Editing an antibody against a DUF3024 protein

The surface covered by this antibody ran across helices, strands and loops, mixing acidic side chains and arginines with patches of proline, leucine and aromatic rings. It belonged to a DUF3024 domain-containing protein from Actinomycetes, and the binder was an Fv, a pair of heavy and light variable domains. All structures here were modelled, and each verdict on binding came from computation rather than measurement.

The target sequence, possibly one domain of the protein: MAAVSTPEIHVRRIASYCAGRVPNHLRDQVQVVHNVRGSAVTIIETRPPWDGSDGEWTRRPIAQLRYDRRRWRLWWPDRRNRWHAVDAPAAHSPDPLLEILDDPTRAPFW

The starting antibody: VH: DVQLVESGGGLVQPGGSRKLSCSASGFGLSGFTSHWVRQAPEKGLEWVAYISRIGGAKYYADTVKGRFTISRDDPKNTLFLQMTSLRSEDTAMYYCVRLSFPSTGLWFFFWGQGTTLTVSS VL: DIVMTQATSSVPVTPGESVSISCRSSKSLLNPDAPPDIYWFLQRPGQSPQLLIYRVSNRASGVPDRFSGSGSGTAFTLTISRLEAEDVGVYYCMQFHSYPLTFGAGTKLELK

Predicted complex (target, then binder):
Amino acid sequence: MAAVSTPEIHVRRIASYCAGRVPNHLRDQVQVVHNVRGSAVTIIETRPPWDGSDGEWTRRPIAQLRYDRRRWRLWWPDRRNRWHAVDAPAAHSPDPLLEILDDPTRAPFW
Amino acid sequence: DVQLVESGGGLVQPGGSRKLSCSASGFGLSGFTSHWVRQAPEKGLEWVAYISRIGGAKYYADTVKGRFTISRDDPKNTLFLQMTSLRSEDTAMYYCVRLSFPSTGLWFFFWGQGTTLTVSS
Amino acid sequence: DIVMTQATSSVPVTPGESVSISCRSSKSLLNPDAPPDIYWFLQRPGQSPQLLIYRVSNRASGVPDRFSGSGSGTAFTLTISRLEAEDVGVYYCMQFHSYPLTFGAGTKLELK
Repeated sequence: MAAVSTPEIHVRRIASYCAGRVPNHLRDQVQVVHNVRGSAVTIIETRPPWDGSDGEWTRRPIAQLRYDRRRWRLWWPDRRNRWHAVDAPAAHSPDPLLEILDDPTRAPFW
Repeated sequence: DVQLVESGGGLVQPGGSRKLSCSASGFGLSGFTSHWVRQAPEKGLEWVAYISRIGGAKYYADTVKGRFTISRDDPKNTLFLQMTSLRSEDTAMYYCVRLSFPSTGLWFFFWGQGTTLTVSS
Repeated sequence: DIVMTQATSSVPVTPGESVSISCRSSKSLLNPDAPPDIYWFLQRPGQSPQLLIYRVSNRASGVPDRFSGSGSGTAFTLTISRLEAEDVGVYYCMQFHSYPLTFGAGTKLELK
């Protein structure tokens, strides 16, 4: 595994999660994408322009997974896009944190 | 449109076992979280079990913990509830419930028609 | 476990009136930066439940605007304005704040 800032296998898992979140028939209304910057992967909700134009889609951060010392931790953005740590254990892989995003009891993200 | 169809109910003796199934059809719901909810005759709703979209997280009501197992078969778009050590108190209509919230403001709850389990001697 | 209490089990109603249904939780349902995870379902006679309101006040798709929800913390209300005969049935509140997920015992609306 290429172990620079973030393991490529883990980043691909997060990308697959994002790509699979929105059913195909809704992808003209909303998409979920990821952005890798350094040791962080940000999950982003995008929507077409409000006026129906072919302009750039809006981007709203949903969550961020941060990799440090072979562990992932989950962060959430408040309304001012300030990042706060989620109260959850660090994980060896993304899946335990992605389960939090899918958990309706933990859903400040969506 | 999404349709959820439960099956596998019927009459079972106490201490017996039964596996309920829920088949789903319709676009856009293959990746949602899944639940079983039951309703005893002339009573309210009781949540029974949950399985996450990824399938790694499962939670159960205390009344069924250790006896019931939720699972899914994603290629068949089918949810299961394996029940063992059945008691008369497990007699109920069992509903399959699927929840999808792909994004903010897009929340979908789908309920099946239910399948009746009767646990009686 | 969070207990959801619907103190009123039955309310006789007349079409055209406004009706409110209350639900209280045994524990605060506050979320950081999000509405409480309280949901309202209607079960009409002989039918499966259907979602009316999610996260306190958001109407589910296809739900008429005569249904509205409000509340905070531990006290929540579903309000039906200009009630119609098809609105009869049992109304359940439910919390998605923590496992086990729990429902109120239900409040039945029935025609006078």

Numbering runs sequentially along each chain, and antibody residues are marked heavy or light. Each mutant was built on the running best, initially the starting antibody, and compared with it.

The first mutant, heavy Gly56→Asp, had far weaker predicted binding. This CDR-H2 glycine had hydrogen-bonded through its backbone to the target's Glu99, and the mutant could not be placed reliably on the target. A carboxylate beside that glutamate would probably be repelled, and the loop may also have needed glycine's flexibility.

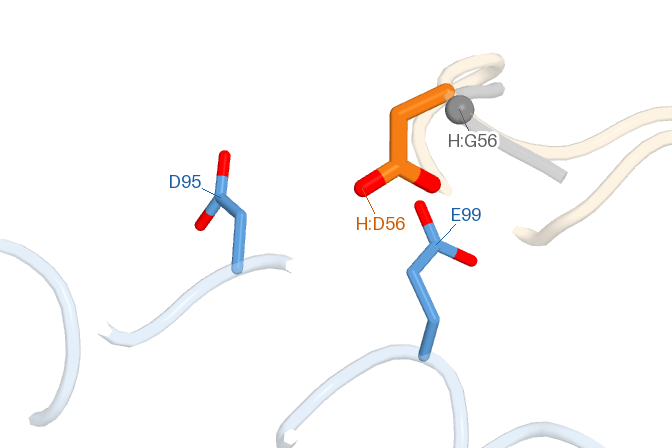
Heavy Gly56→Asp laid onto the earlier design's pose near target Asp95 and Glu99, with the old side chain gray, the new one orange and target residues blue. Only one of the repeated predictions is pictured each time, with dashes for its possible hydrogen bonds; the text counts only contacts that most of the models share.

Heavy Leu106→Phe, in CDR-H3, left predicted binding about the same. Leucine had only grazed the target's Val30, whereas the ring packed against Leu26, Gln29 and Val30. Meanwhile heavy Ser103 lost its hydrogen bond to target Arg47, perhaps cancelling the gain. The leucine stayed.

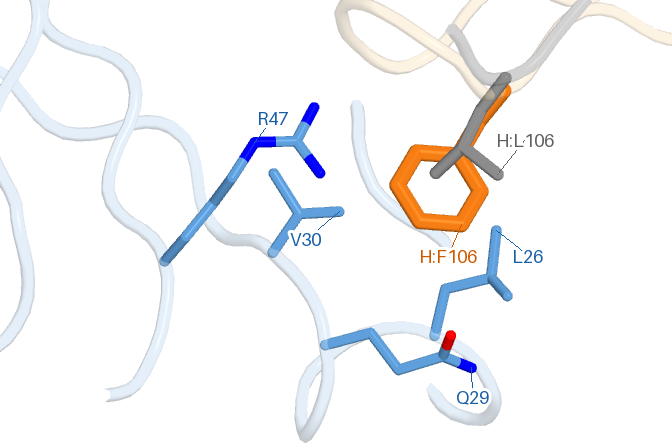
Heavy Leu106→Phe with target Leu26, Gln29, Val30 and Arg47.

With heavy Ala57→Lys + Phe101→Asp, the antibody was far less likely to bind, by the model, and found no convincing pose. Heavy Ala57, in CDR-H2, had brushed the target's Glu99. Heavy Phe101, in CDR-H3, had rested on target Asp102, Pro104 and Trp110 while its backbone bonded to Arg21. Replacing that ring with an acid beside another acid looked costly, although the lysine could have contributed.

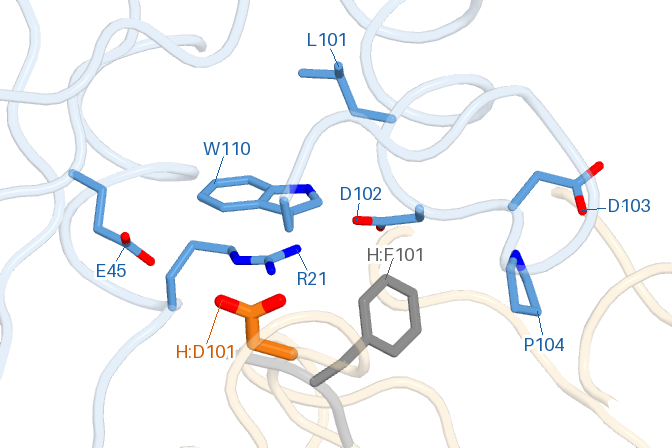
Heavy Phe101→Asp among target residues including Arg21, Asp102, Pro104 and Trp110.

Heavy Gly28→Arg + Tyr50→His was far inferior by the score, again without a dependable pose. The CDR-H1 glycine had made no lasting contact, and the CDR-H2 tyrosine had only skimmed target Asp102 and Asp103. Such light contacts explained little, and the two effects could not be separated.

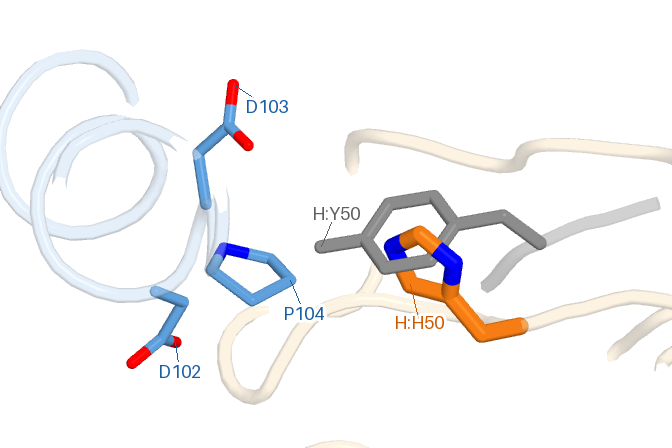
Heavy Tyr50→His near target Asp102, Asp103 and Pro104.

Heavy Ile54→Leu made no real difference to predicted binding. The CDR-H2 isoleucine had packed on the target's Tyr17, Leu98 and Glu99, and leucine kept the latter two while trading Tyr17 for Asp95. An equally large hydrophobic side chain apparently served equally well, and the edit was not kept.

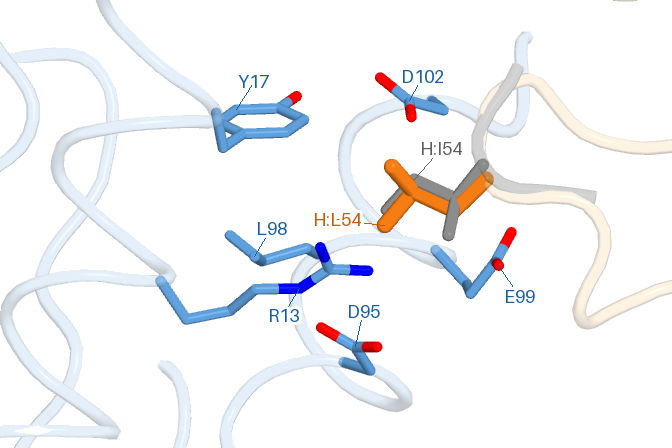
Heavy Ile54→Leu with target Tyr17, Asp95, Leu98 and Glu99.

Predicted binding fell steeply for heavy Gly28→Pro + Ile54→Phe. No trustworthy pose emerged to show what replaced the isoleucine's packing on target Tyr17, Leu98 and Glu99. Proline restricts a backbone that glycine leaves free, and phenylalanine needs more room than isoleucine, so this mutant alone could not single out either edit.

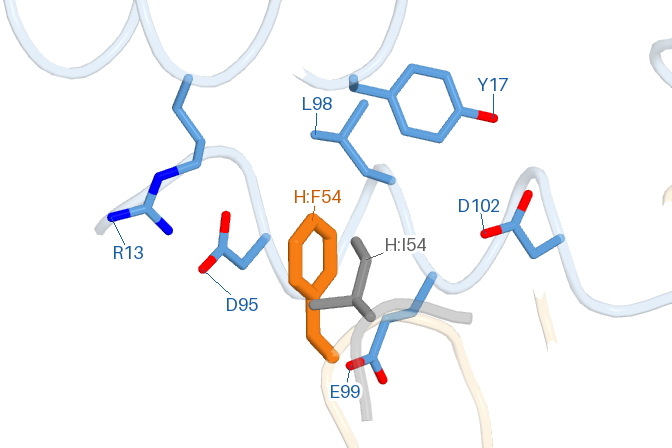
Heavy Ile54→Phe near target Arg13, Tyr17, Asp95, Leu98 and Glu99.

Heavy Arg53→Glu + Pro102→Ala came out far less likely to bind in the model, which settled on no clear pose. The CDR-H2 arginine had formed a salt bridge with target Asp102, bonded to the backbone of Gly20 and packed on Tyr17 and Arg21, despite the latter's like charge. The CDR-H3 proline had lain against target Val22 and Pro23. Charge reversal could have turned the salt bridge into repulsion, but losing the proline may also have mattered.

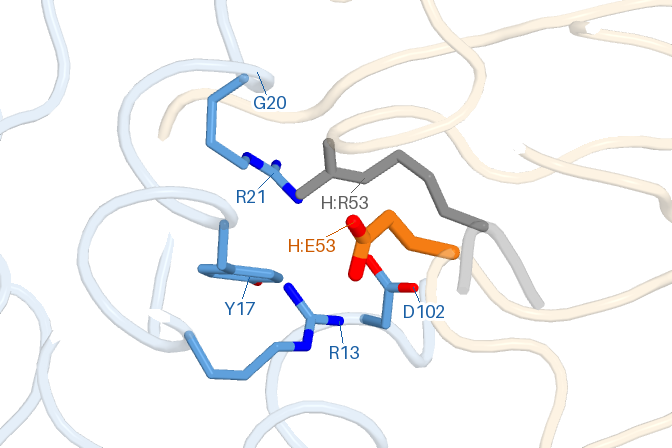
Heavy Arg53→Glu with target Tyr17, Gly20, Arg21 and Asp102.

Heavy Pro102→Gly by itself gave weaker predicted binding. The proline's packing on target Val22 and Pro23 and its backbone bond to Arg21 disappeared, leaving glycine in faint contact with Glu45 and Trp110. Heavy Phe32 and Phe108 picked up target Pro23, but heavy Ser103 lost Val30 and Arg47, and a backbone bond to Glu45 passed from heavy Thr104 to Ser103. The proline seemed to shape the loop as well as supply packing.

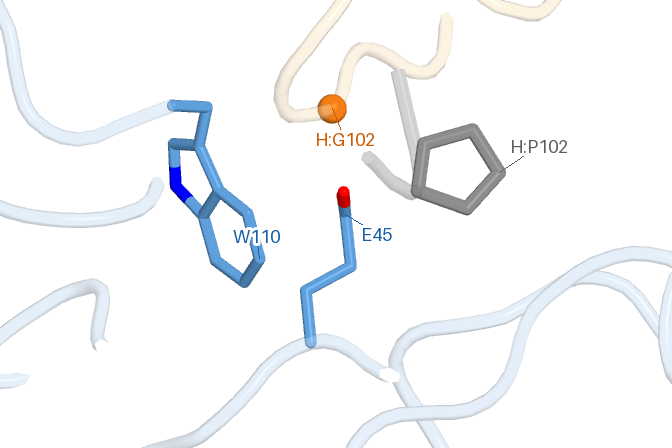
Heavy Pro102→Gly near target Glu45 and Trp110, with the old binder laid onto the new pose.

For heavy Tyr50→Ile, predicted binding was far weaker, and no reliable pose was found. The tyrosine's marginal contact with target Asp102 and Asp103 could not account for this. Its ring may have supported the neighbouring loops, which would also fit the result for the pair containing histidine here.

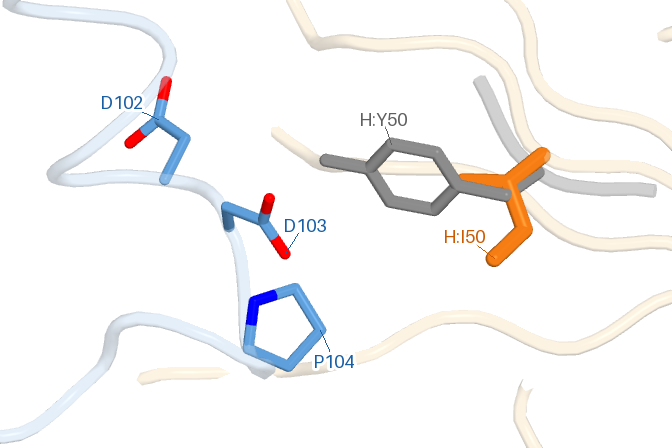
Heavy Tyr50→Ile laid onto the earlier design's pose near target Asp102, Asp103 and Pro104.

Heavy Ile54→Phe on its own was superior by the score and became the running best. The ring kept target Leu98 and Glu99, gave up Tyr17 and reached Asp95 and Arg13. The backbones of heavy Phe54 and Gly55 also gained hydrogen bonds to Glu99. Since leucine had changed little, the broader aromatic face probably seated the loop better. The result also pointed to heavy Gly28→Pro as the likely trouble in the earlier pair.

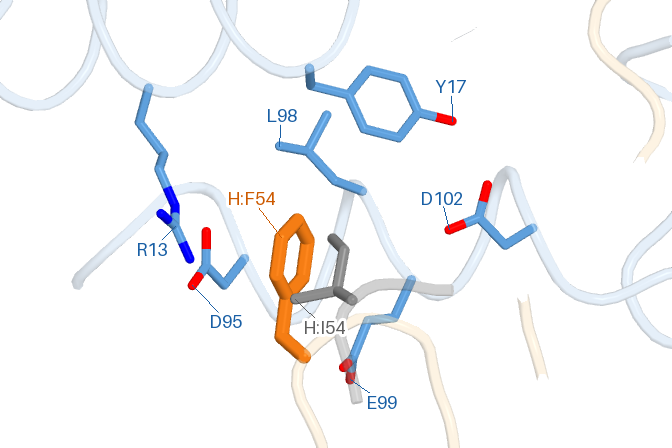
Heavy Ile54→Phe with target Arg13, Tyr17, Asp95, Leu98 and Glu99.

Light Asp33→Tyr, in CDR-L1, was about as likely to bind as the running best, by the model. The aspartate had packed on target Trp76 in that design, and tyrosine added Pro108. The extra contact brought no evident benefit, so aspartate remained.

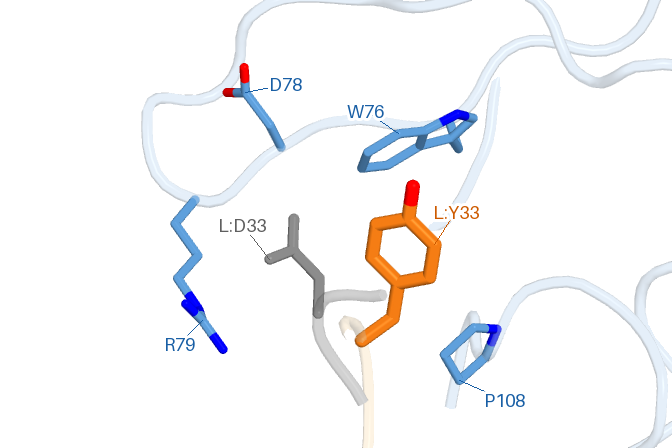
Light Asp33→Tyr near target Trp76, Asp78, Arg79 and Pro108.

Heavy Gly105→Tyr + light Tyr99→Arg strengthened predicted binding, and both edits were carried forward. In CDR-H3, a glycine with no persistent contact became a ring lying on target Arg47. In CDR-L3, the tyrosine's hydrogen bond to target Asp103 became a salt bridge, and the arginine added a hydrogen bond to Thr105 while still packing on it. Heavy Phe101 lost touch with target Pro104. Aromatic rings pair well with arginine, as arginine does with aspartate, so either edit or both could have helped.

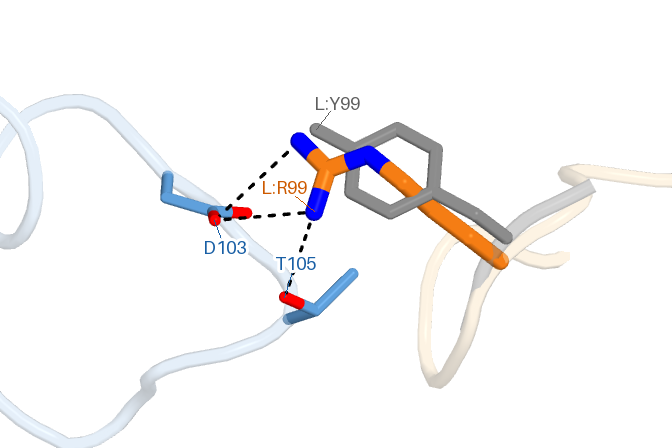
Light Tyr99→Arg with target Asp103 and Thr105.

Heavy Pro102→Gly + Thr104→Ser, both in CDR-H3, proved far inferior by the score. Glycine kept the backbone bond to target Arg21 but lost Val22 and Pro23. Serine preserved threonine's hydrogen bonds to target Glu45 and Arg60, but without the methyl group it no longer packed on Trp110. Heavy Phe101 also left Trp110, amid other shifts and a few new contacts. Retaining these hydrogen bonds apparently could not make up for lost packing, though serine's share was uncertain because the glycine had already hurt in an earlier design.

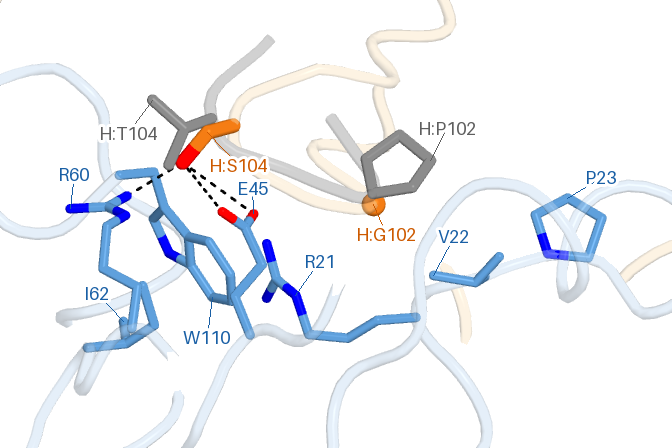
Heavy Thr104→Ser + Pro102→Gly with target Arg21, Val22, Pro23, Glu45, Arg60 and Trp110.

Heavy Ala57→Tyr + light Asn31→Arg was more likely to bind, by the model, and took over as the running best. Where alanine had brushed target Glu99, tyrosine packed on Pro96, Glu99 and Ile100 and hydrogen-bonded to the backbone of Pro96. In CDR-L1, asparagine's slight touch on target Ala107 gave way to equally slight arginine contacts with Pro104, Arg106 and Pro108. The contacts suggested a larger role for the tyrosine, but neither edit was tested alone.

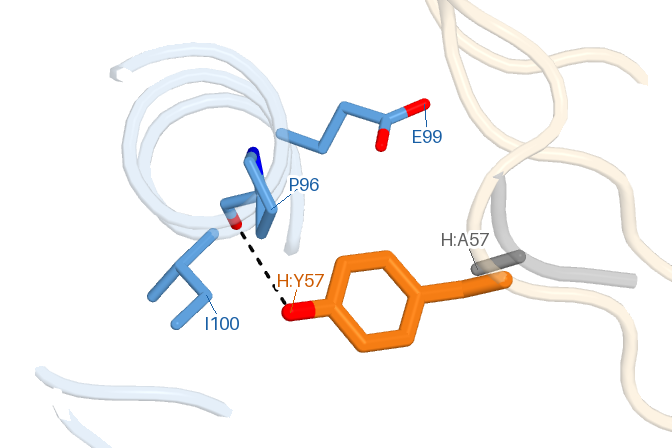
Heavy Ala57→Tyr with target Pro96, Glu99 and Ile100.

That mutant was the best overall, with far stronger predicted binding than the start and a confidently modelled interface. It carried heavy Ile54→Phe + Ala57→Tyr + Gly105→Tyr and light Asn31→Arg + Tyr99→Arg.

The final antibody: VH: DVQLVESGGGLVQPGGSRKLSCSASGFGLSGFTSHWVRQAPEKGLEWVAYISRFGGYKYYADTVKGRFTISRDDPKNTLFLQMTSLRSEDTAMYYCVRLSFPSTYLWFFFWGQGTTLTVSS VL: DIVMTQATSSVPVTPGESVSISCRSSKSLLRPDAPPDIYWFLQRPGQSPQLLIYRVSNRASGVPDRFSGSGSGTAFTLTISRLEAEDVGVYYCMQFHSRPLTFGAGTKLELK

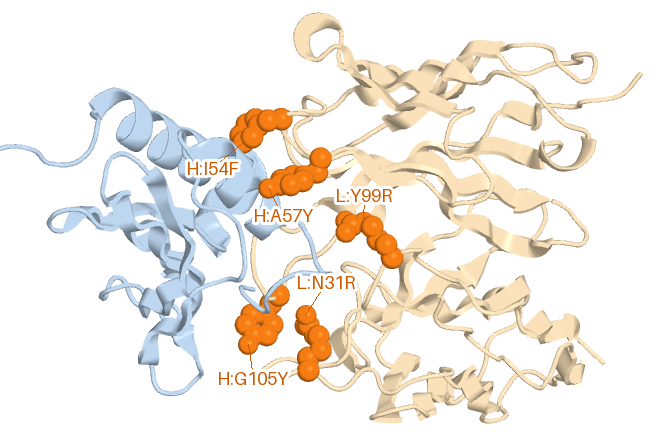
The final complex, with the target pale blue, the antibody pale orange and side chains that differ from the start as orange spheres.

The predictions favored a binder that wrapped the target's Glu99 in CDR-H2 hydrogen bonds, from heavy Ser52 and the backbone of heavy residues 53 to 56, with aromatic rings on the surrounding helix. Phenylalanine at heavy 54 had the clearest support, while tyrosine at heavy 57 arrived in a pair. The favored design met target Asp102 and Asp103 with arginines at heavy 53 and light 99. In CDR-H3, it placed heavy Phe101 and Thr104 against target Trp110, the threonine also bonding to Glu45 and Arg60, with rigid heavy Pro102 on Val22 and Pro23 and heavy Tyr105 on Arg47.

The predictions argued against an acid at heavy 56 and, less directly, at heavy 53 or 101, all beside acidic target residues. They also disfavored trimming the CDR-H3 packing and replacing heavy Tyr50 or, probably, heavy Gly28, however little those two touched the target. Larger rings at heavy 106 and light 33 added contacts without improving predicted binding.